User: The target is an NlpC/P60 domain-containing protein from Mycobacteriaceae: MKTAFGAAVLLAAALSVAPAHADPSVVPAARTRIGSPYRWGAAGPDAFDCSGLVVWAYAQIGVQLPHSSEALAVGGQPITRDELAPGDIVTFYPNATHAAIYSGDGMVIHASKPGQPVAEVPLDQAGPFHNARHYS

The starting minibinder is: MKRLKVLGIDSYFEEDEEDPDKTYYVNRFKAEDEEGNEVDVTEEEAEELLEEKGIELVVEIDGKPVAIINLSEVESVEELFERIANARLKHRYQ

The predicted pose of the binder on its target:
């Protein structure tokens, strides 16, 4: 009996096409960068600062965002912390000087500081909450 | 008058060197000197800048100046970072 060796695998992979603007794709993209080093001014693919990770992850779904946590804090649609869904952006500190991607279940993915790789952490470990924004 | 362009600001937690259970909020900004060299200005380096005479910071967003900060008028590192961050955020709310 001959079984096409990768046929079922290839069909599953080939049929899984998401729209360019699908919001859930941001979190999987960001997760591929866990472990990447922090570098000020970087927006991937191999190193990031806080807003650079956001920019890079959204670029993977065809959405261009500004490389600035302050700009991220005022764009998109304002949402409350209780309204956060995976892919939404959280900003931190009184003047929005840090940003992360909400990954669900009270967690965010962020590039925190020099010497700390991109990590998924509880939201309150990323900084004091400023606001949350939904980008489509 | 010596000018530095402020290109961005970031905040993060830092661990105390003597007690890793203590963390602090710290800020840094990215600047460009008059020769075009990029420098990272930590809070410790900001203290040194505040002691120098004749320094202006030009806060730029998208290549446009949005604020000018004369360091002789700034009394602390905390005030300096608040002015930079507030100028950048306030500009976005226009």
């Amino acid at each position: 009996m001959k079984t096409a060796f990768g046929a079922a695998v290839l069909l599953a992979a080939a049929l899984s096409v998401a729209p360019a603007h699908a919001d859930p794709s941001v979190v999987p993209a960001a997760r591929t960068r866990i472990g990447s080093p922090y570098r000020w001014g970087a927006a991937g693919p191999d190193a990031f600062d806080c807003s650079g990770l956001v920019v890079w992850a959204y670029a993977q779904i065809g959405v261009q965002l500004p490389h600035s946590s302050e700009a991220l804090a005022v764009g998109g649609q304002p949402i409350t912390r209780d309204e956060l869904a995976p892919g939404d952006i959280v900003t931190f500190y009184p003047n929005a000087t840090h940003a992360a991607i909400y990954s669900g279940d009270g967690m965010v993915i962020h590039a925190s500081k020099p010497g700390q790789p991109v990590a998924e952490v509880p939201l309150d470990q990323a900084g004091p909450f400023h606001n949350a924004r939904h980008y489509s | 008058m010596k000018r530095l362009k402020v290109l961005g600001i970031d905040s993060y937690f830092e661990e105390d060197e003597e007690d890793p259970d203590k963390t602090y909020y710290v800020n840094r900004f990215k600047a460009e000197d008059e020769e075009g060299n990029e420098v990272d200005v930590t809070e410790e380096e900001a203290e040194e800048l505040l002691e120098e005479k004749g320094i202006e910071l030009v806060v730029e967003i998208d290549g446009k100046p949005v604020a000018i900060i004369n360091l002789s008028e700034v009394e602390s590192v905390e005030e300096l970072f608040e002015r930079i961050a507030n100028a950048r955020l306030k500009h976005r709310y226009q």

How does it sit?

Advisor: The binder's first strand pairs backbone to backbone with target Thr97 and also meets target Tyr38, Trp40 and Lys113. Its second strand rests against target Trp40, Tyr93 and Pro114, while its second helix covers target Glu70, Ala71, Val74 and Asn95. All structures and binding outcomes here are computed predictions, not measurements.

User: What does I9R/S11Q do in the first round?

Advisor: It is predicted to bind worse, so the start remains the working design. Binder Ile9 originally packs against target Thr97, and Ser11 hydrogen-bonds to that threonine. The variant has no reliable placement; longer side chains may crowd the strand pairing, but either change could be responsible.

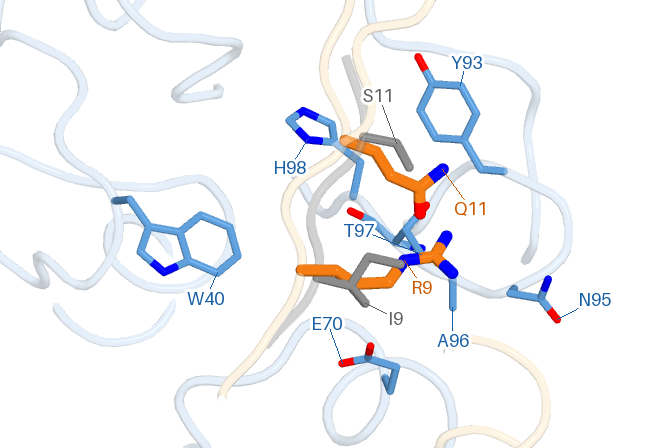
I9R/S11Q is overlaid on the earlier pose, with old side chains gray, new ones orange, and target residues, including Tyr93 and Thr97, blue. Each close-up shows one of several predicted models, with close polar atoms joined by dashes; the text goes by what most predictions agree on, which may be fewer bonds.

User: What about D10Q?

Advisor: That is a predicted gain, and it carries forward. Binder Gln10 keeps the contacts with target Tyr38 and Trp40 and adds a hydrogen bond to target Asp49. A neutral amide plausibly suits that acidic neighbor better than another negative charge. Binder Phe13 also gains a backbone hydrogen bond with target Tyr93.

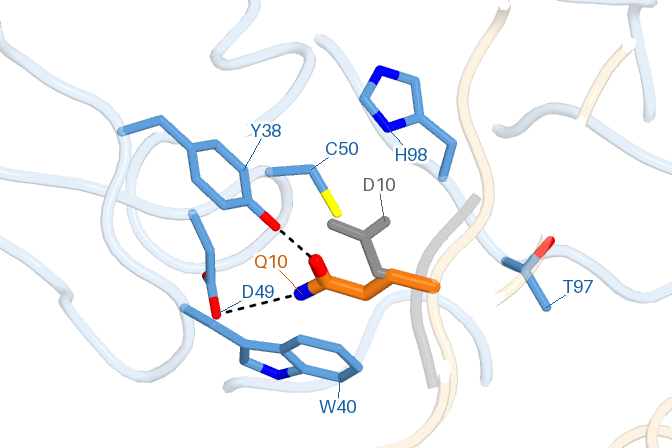
D10Q is shown beside target Tyr38, Trp40 and Asp49.

User: And Q10Y/E14Y?

Advisor: The pair is far inferior by the score and is dropped. It removes both the binder's Gln10 amide and the Glu14 charge that pairs with target Lys113. Either loss might matter, and the tyrosines cannot be placed with confidence.

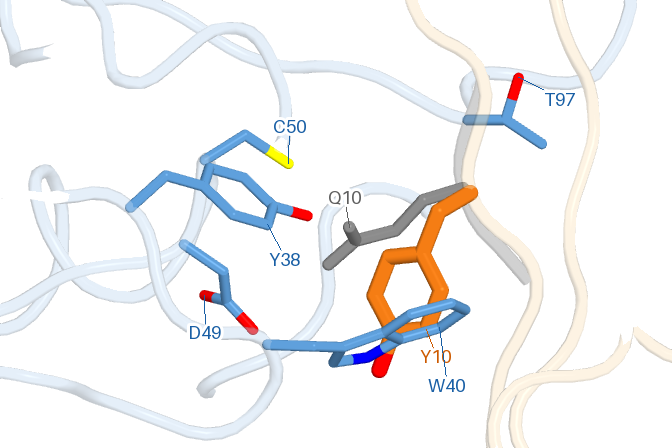
Q10Y is overlaid on the earlier pose near target Tyr38, Trp40 and Asp49.

User: How does Y25A/R88V fare?

Advisor: It brings a large predicted loss and is set aside. Binder Tyr25 lies against target Tyr93, and binder Arg88 forms a salt bridge with target Glu70. Small nonpolar replacements would probably give up both interactions, though no dependable pose confirms this.

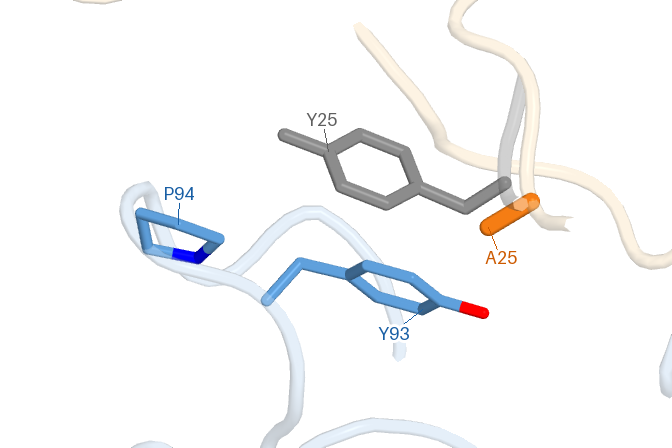
Y25A is superimposed on the earlier pose beside target Tyr93 and Pro94.

User: What happens with F29I/A85H?

Advisor: This is computed to be strongly unfavorable, so neither change stays. Binder Phe29 only grazes target Trp40, while binder Ala85 sits against target Asn95, where histidine might be too bulky. The variant's position is uncertain, and this round cannot separate the two effects.

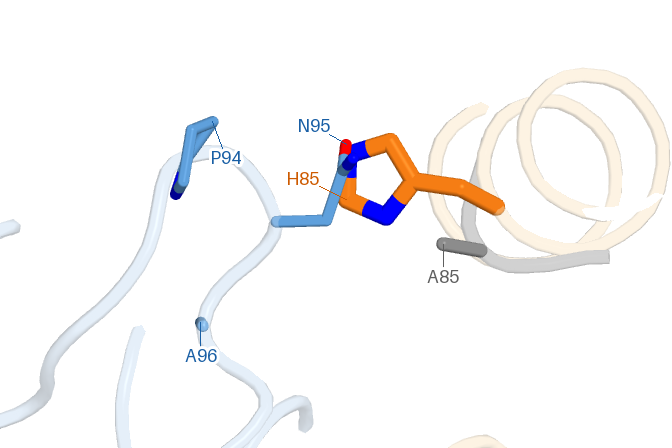
A85H is laid onto the earlier pose near target Pro94, Asn95 and Ala96.

User: And R92L/Y93V, in the binder's second helix?

Advisor: It is predicted to bind better and becomes the working design. Binder Leu92 still packs against target Glu70 and Ala71, but loses arginine's hydrogen bond to target Ser68 and contact with target Val74. Binder Val93 also gives up the tyrosine's steady contact with that valine. These losses do not explain the gain.

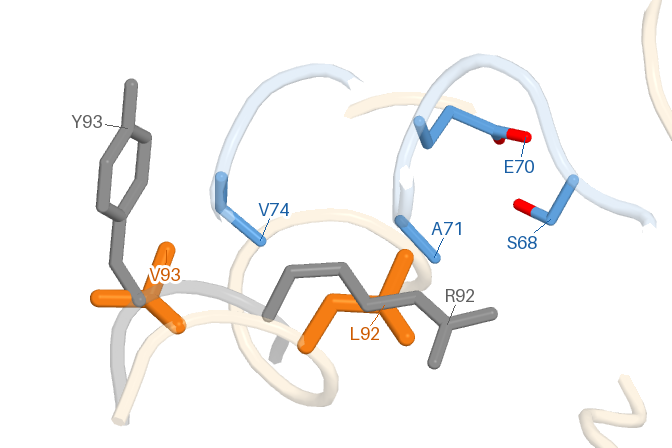
R92L/Y93V is shown with target Ser68, Glu70, Ala71 and Val74.

User: What does I9K/Y25F give?

Advisor: A large predicted loss, with no trustworthy pose, so it is discarded. Lysine brings a charge to where binder Ile9 meets target Thr97, and phenylalanine removes the hydroxyl from binder Tyr25, beside target Tyr93. The charge seems the harsher change, but it is not tested alone.

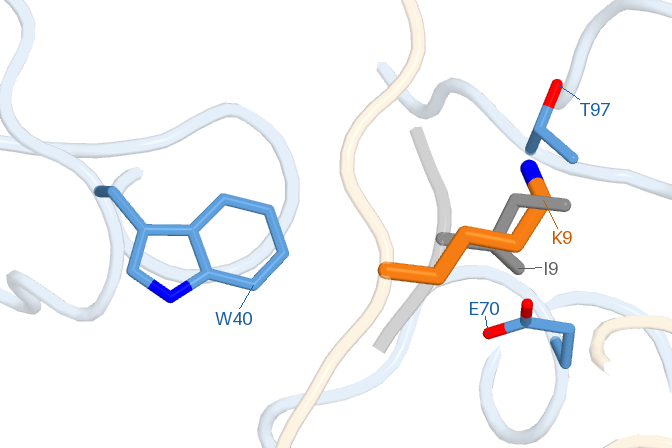
I9K appears with target Trp40, Glu70 and Thr97.

User: How about D40E?

Advisor: Predicted binding is about the same, and binder Asp40 stays. Either acid rests against target Trp40 from the third strand. Binder Lys30 gains a hydrogen bond to that tryptophan's backbone, without evident benefit.

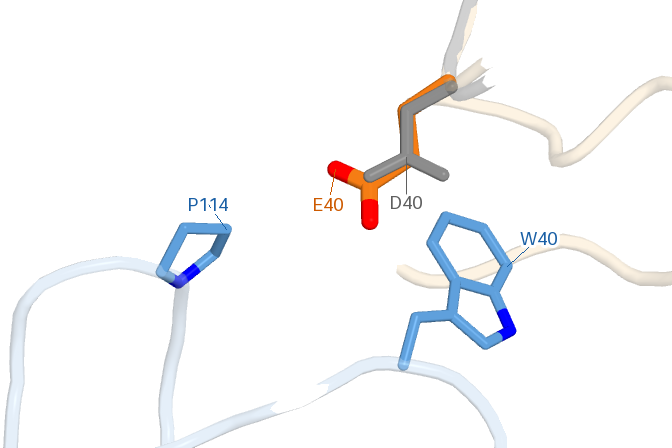
D40E is shown near target Trp40 and Pro114.

User: What comes of L92Y?

Advisor: It is far superior by the score and joins the working design. Binder Tyr92 keeps leucine's contacts with target Glu70 and Ala71 and reaches target Val74. Binder Leu89 now packs against target Glu70 and Asn95, and binder Glu82 hydrogen-bonds to the latter. The broad ring may help seat the whole helix.

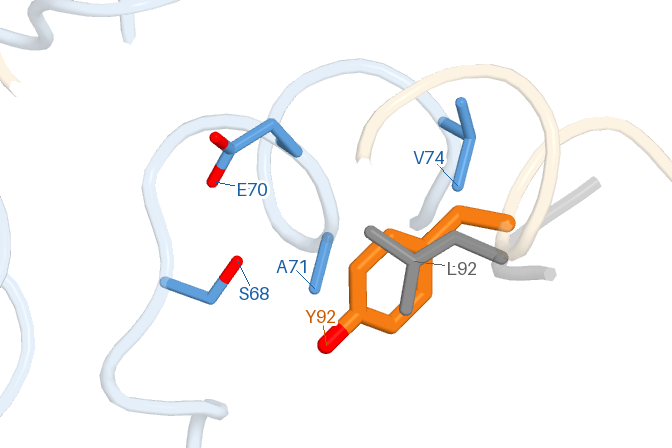
L92Y is drawn with target Glu70, Ala71 and Val74.

User: And F13K/Y92H?

Advisor: That variant is predicted to bind much worse and is not kept. Binder Phe13 lies along target Gln125 through Pro128, a surface that flexible, charged lysine may cover poorly. Histidine also offers the target helix a smaller ring than binder Tyr92. No clear placement emerges, and either change could contribute.

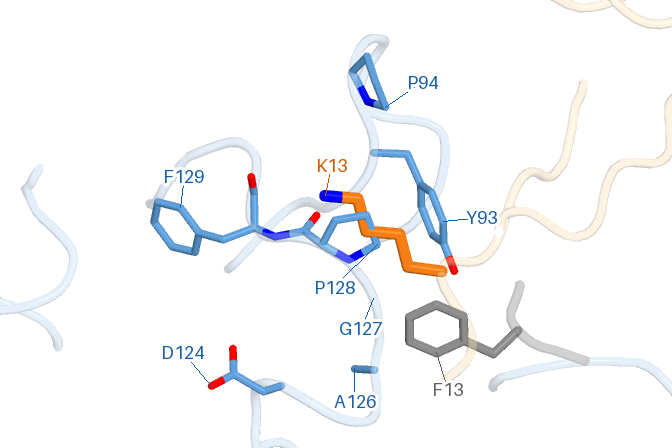
F13K is overlaid on the earlier pose near target Ala126, Gly127 and Pro128.

User: What does R28E do?

Advisor: It is computed to be roughly neutral, so binder Arg28 remains. Glutamate only brushes target Trp40, where arginine packs, and binder Gln10 loses its hydrogen bond to target Asp49. That bond alone may therefore not explain glutamine's earlier advantage.

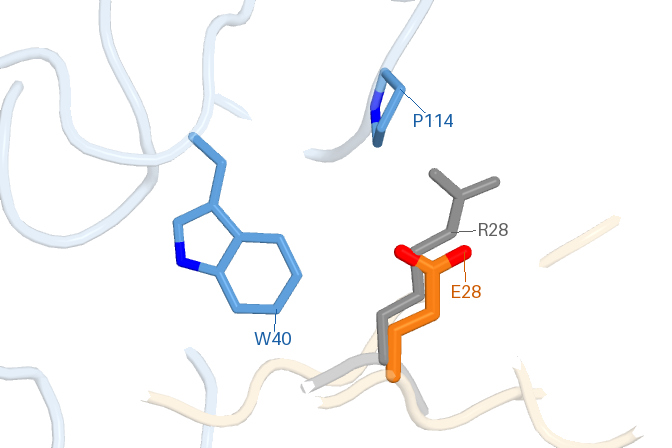
R28E appears beside target Trp40 and Pro114.

User: What about F29N?

Advisor: The predicted loss is large, and binder Phe29 stays. Its faint contact with target Trp40 does not explain this, and the variant cannot be reliably positioned. The ring may support the binder's own fold, which would also fit the round containing F29I.

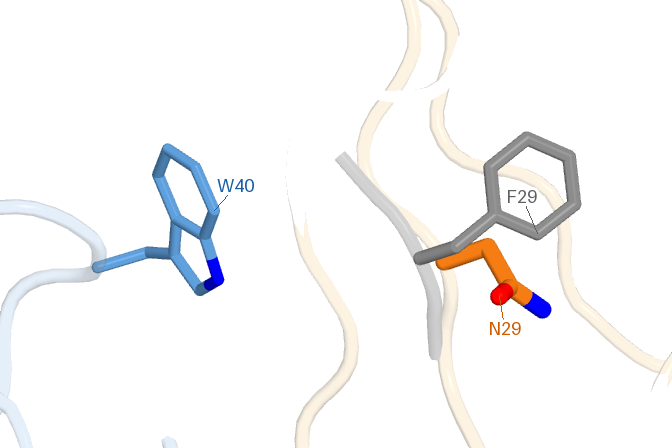
F29N is shown with target Trp40.

User: How does Y92I compare?

Advisor: It is far inferior by the score, so tyrosine is retained. Binder Ile92 touches target Glu70 and Ala71 but misses target Val74, which binder Val93 picks up. Binder Arg88 and Leu89 lose packing against target Glu70, and Leu89 also leaves target Asn95. Like leucine, isoleucine seems to seat the helix less well than tyrosine.

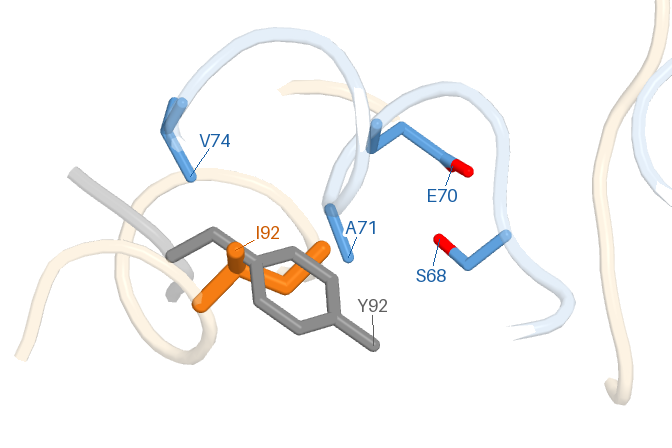
Y92I is drawn beside target Glu70, Ala71 and Val74.

User: And Y25L/R28P?

Advisor: Predicted binding hardly moves, and the working design stands. The new residues keep their predecessors' contacts with target Tyr93 and Trp40, respectively. Nearby gains and losses may offset each other: binder Gln10 gains packing against target Asp49, for example, while binder Ile9 leaves target Thr97.

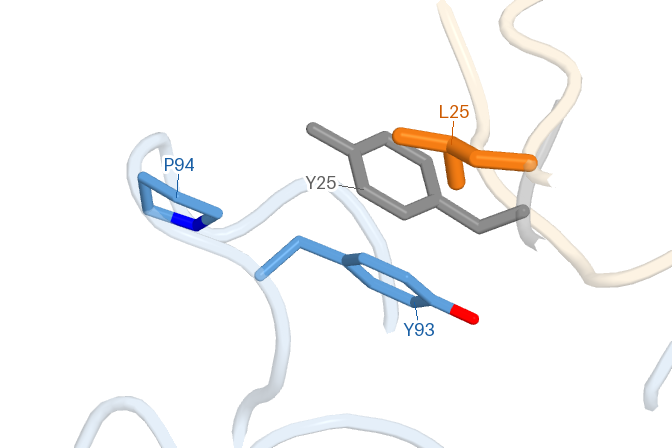
Y25L is shown near target Tyr93 and Pro94.

User: What is the result of S11Y/V93Y?

Advisor: It is computed to be highly unfavorable, lacks a convincing pose and is dropped. Binder Ser11 fits against target Tyr93 while bonding to target Thr97, probably leaving little room for a ring. Binder Val93 only skims target Val74 and is tyrosine in the starting design, so S11Y is the likelier cause.

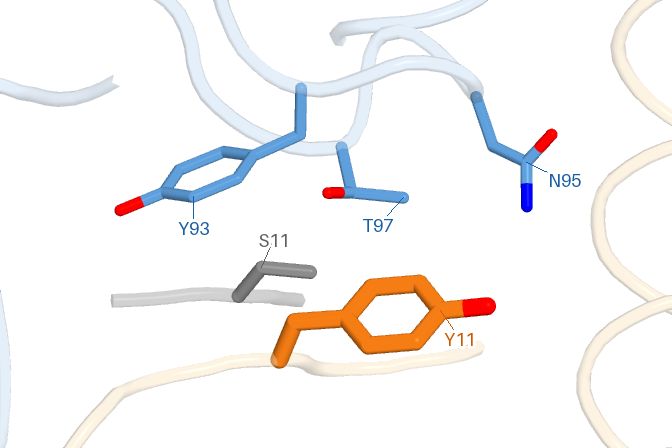
S11Y is superimposed on the earlier pose among target Tyr93, Asn95 and Thr97.

User: How about Y25Q/V93E?

Advisor: This pair is predicted to bind better and carries forward. Binder Gln25 packs against target Tyr93 as tyrosine does, and binder Glu93, like valine, scarcely reaches target Val74. The contacts do not explain the gain, and neither change can take sole credit.

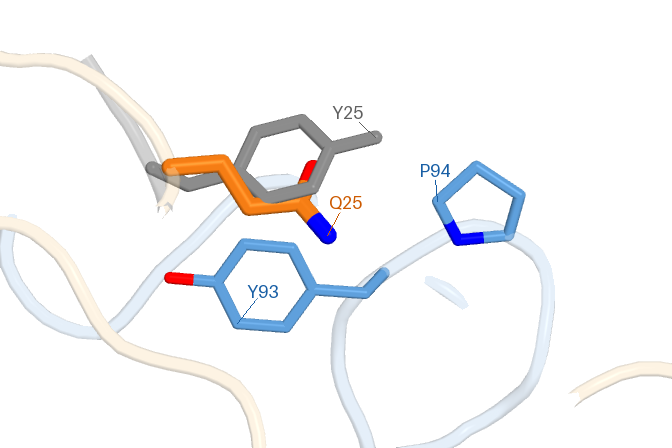
Y25Q appears with target Tyr93 and Pro94.

User: And I9V?

Advisor: It is about level by the score, so binder Ile9 stays. Valine preserves the packing against target Thr97, suggesting that either branched hydrophobic side chain serves.

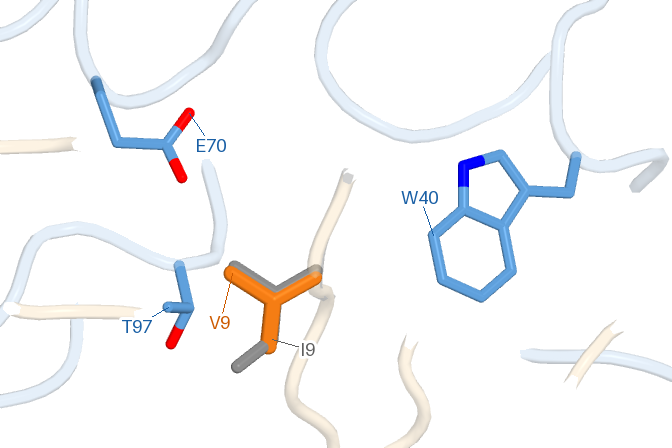
I9V is shown with target Trp40, Glu70 and Thr97.

User: Which design comes out best overall?

Advisor: The one carrying D10Q/Y25Q/R92Y/Y93E, which is predicted to bind far better than the start and has a confidently modelled interface: MKRLKVLGIQSYFEEDEEDPDKTYQVNRFKAEDEEGNEVDVTEEEAEELLEEKGIELVVEIDGKPVAIINLSEVESVEELFERIANARLKHYEQ

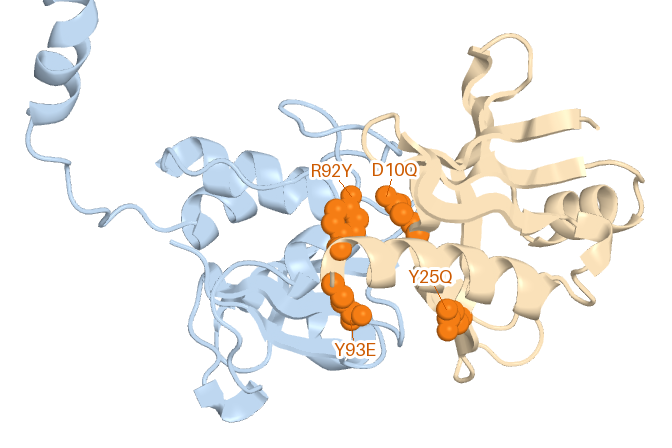
The whole complex shows the target in pale blue and the binder in pale orange, with side chains that differ from the start as orange spheres.

User: What does this target want from a binder?

Advisor: The predictions favor an interface carried by the binder's first strand and second helix. The clearest preferences are glutamine over aspartate at binder position 10, beside target Tyr38 and Asp49, and tyrosine over leucine or isoleucine at 92, spanning target Glu70, Ala71 and Val74. They also favor keeping binder Phe29, perhaps for the fold, and accept isoleucine or valine at 9.

Less certainly, because the evidence comes from paired changes, they favor small residues at binder positions 11 and 85, an aromatic ring at 13, and salt bridges from binder Glu14 and Arg88 to target Lys113 and Glu70. Binder Gln25 and Glu93 are favored together, while binder positions 28 and 40 tolerate the changes tried. The predictions argue against asparagine at 29 and, more tentatively, positive charge at 9 or 13 and bulk at 11.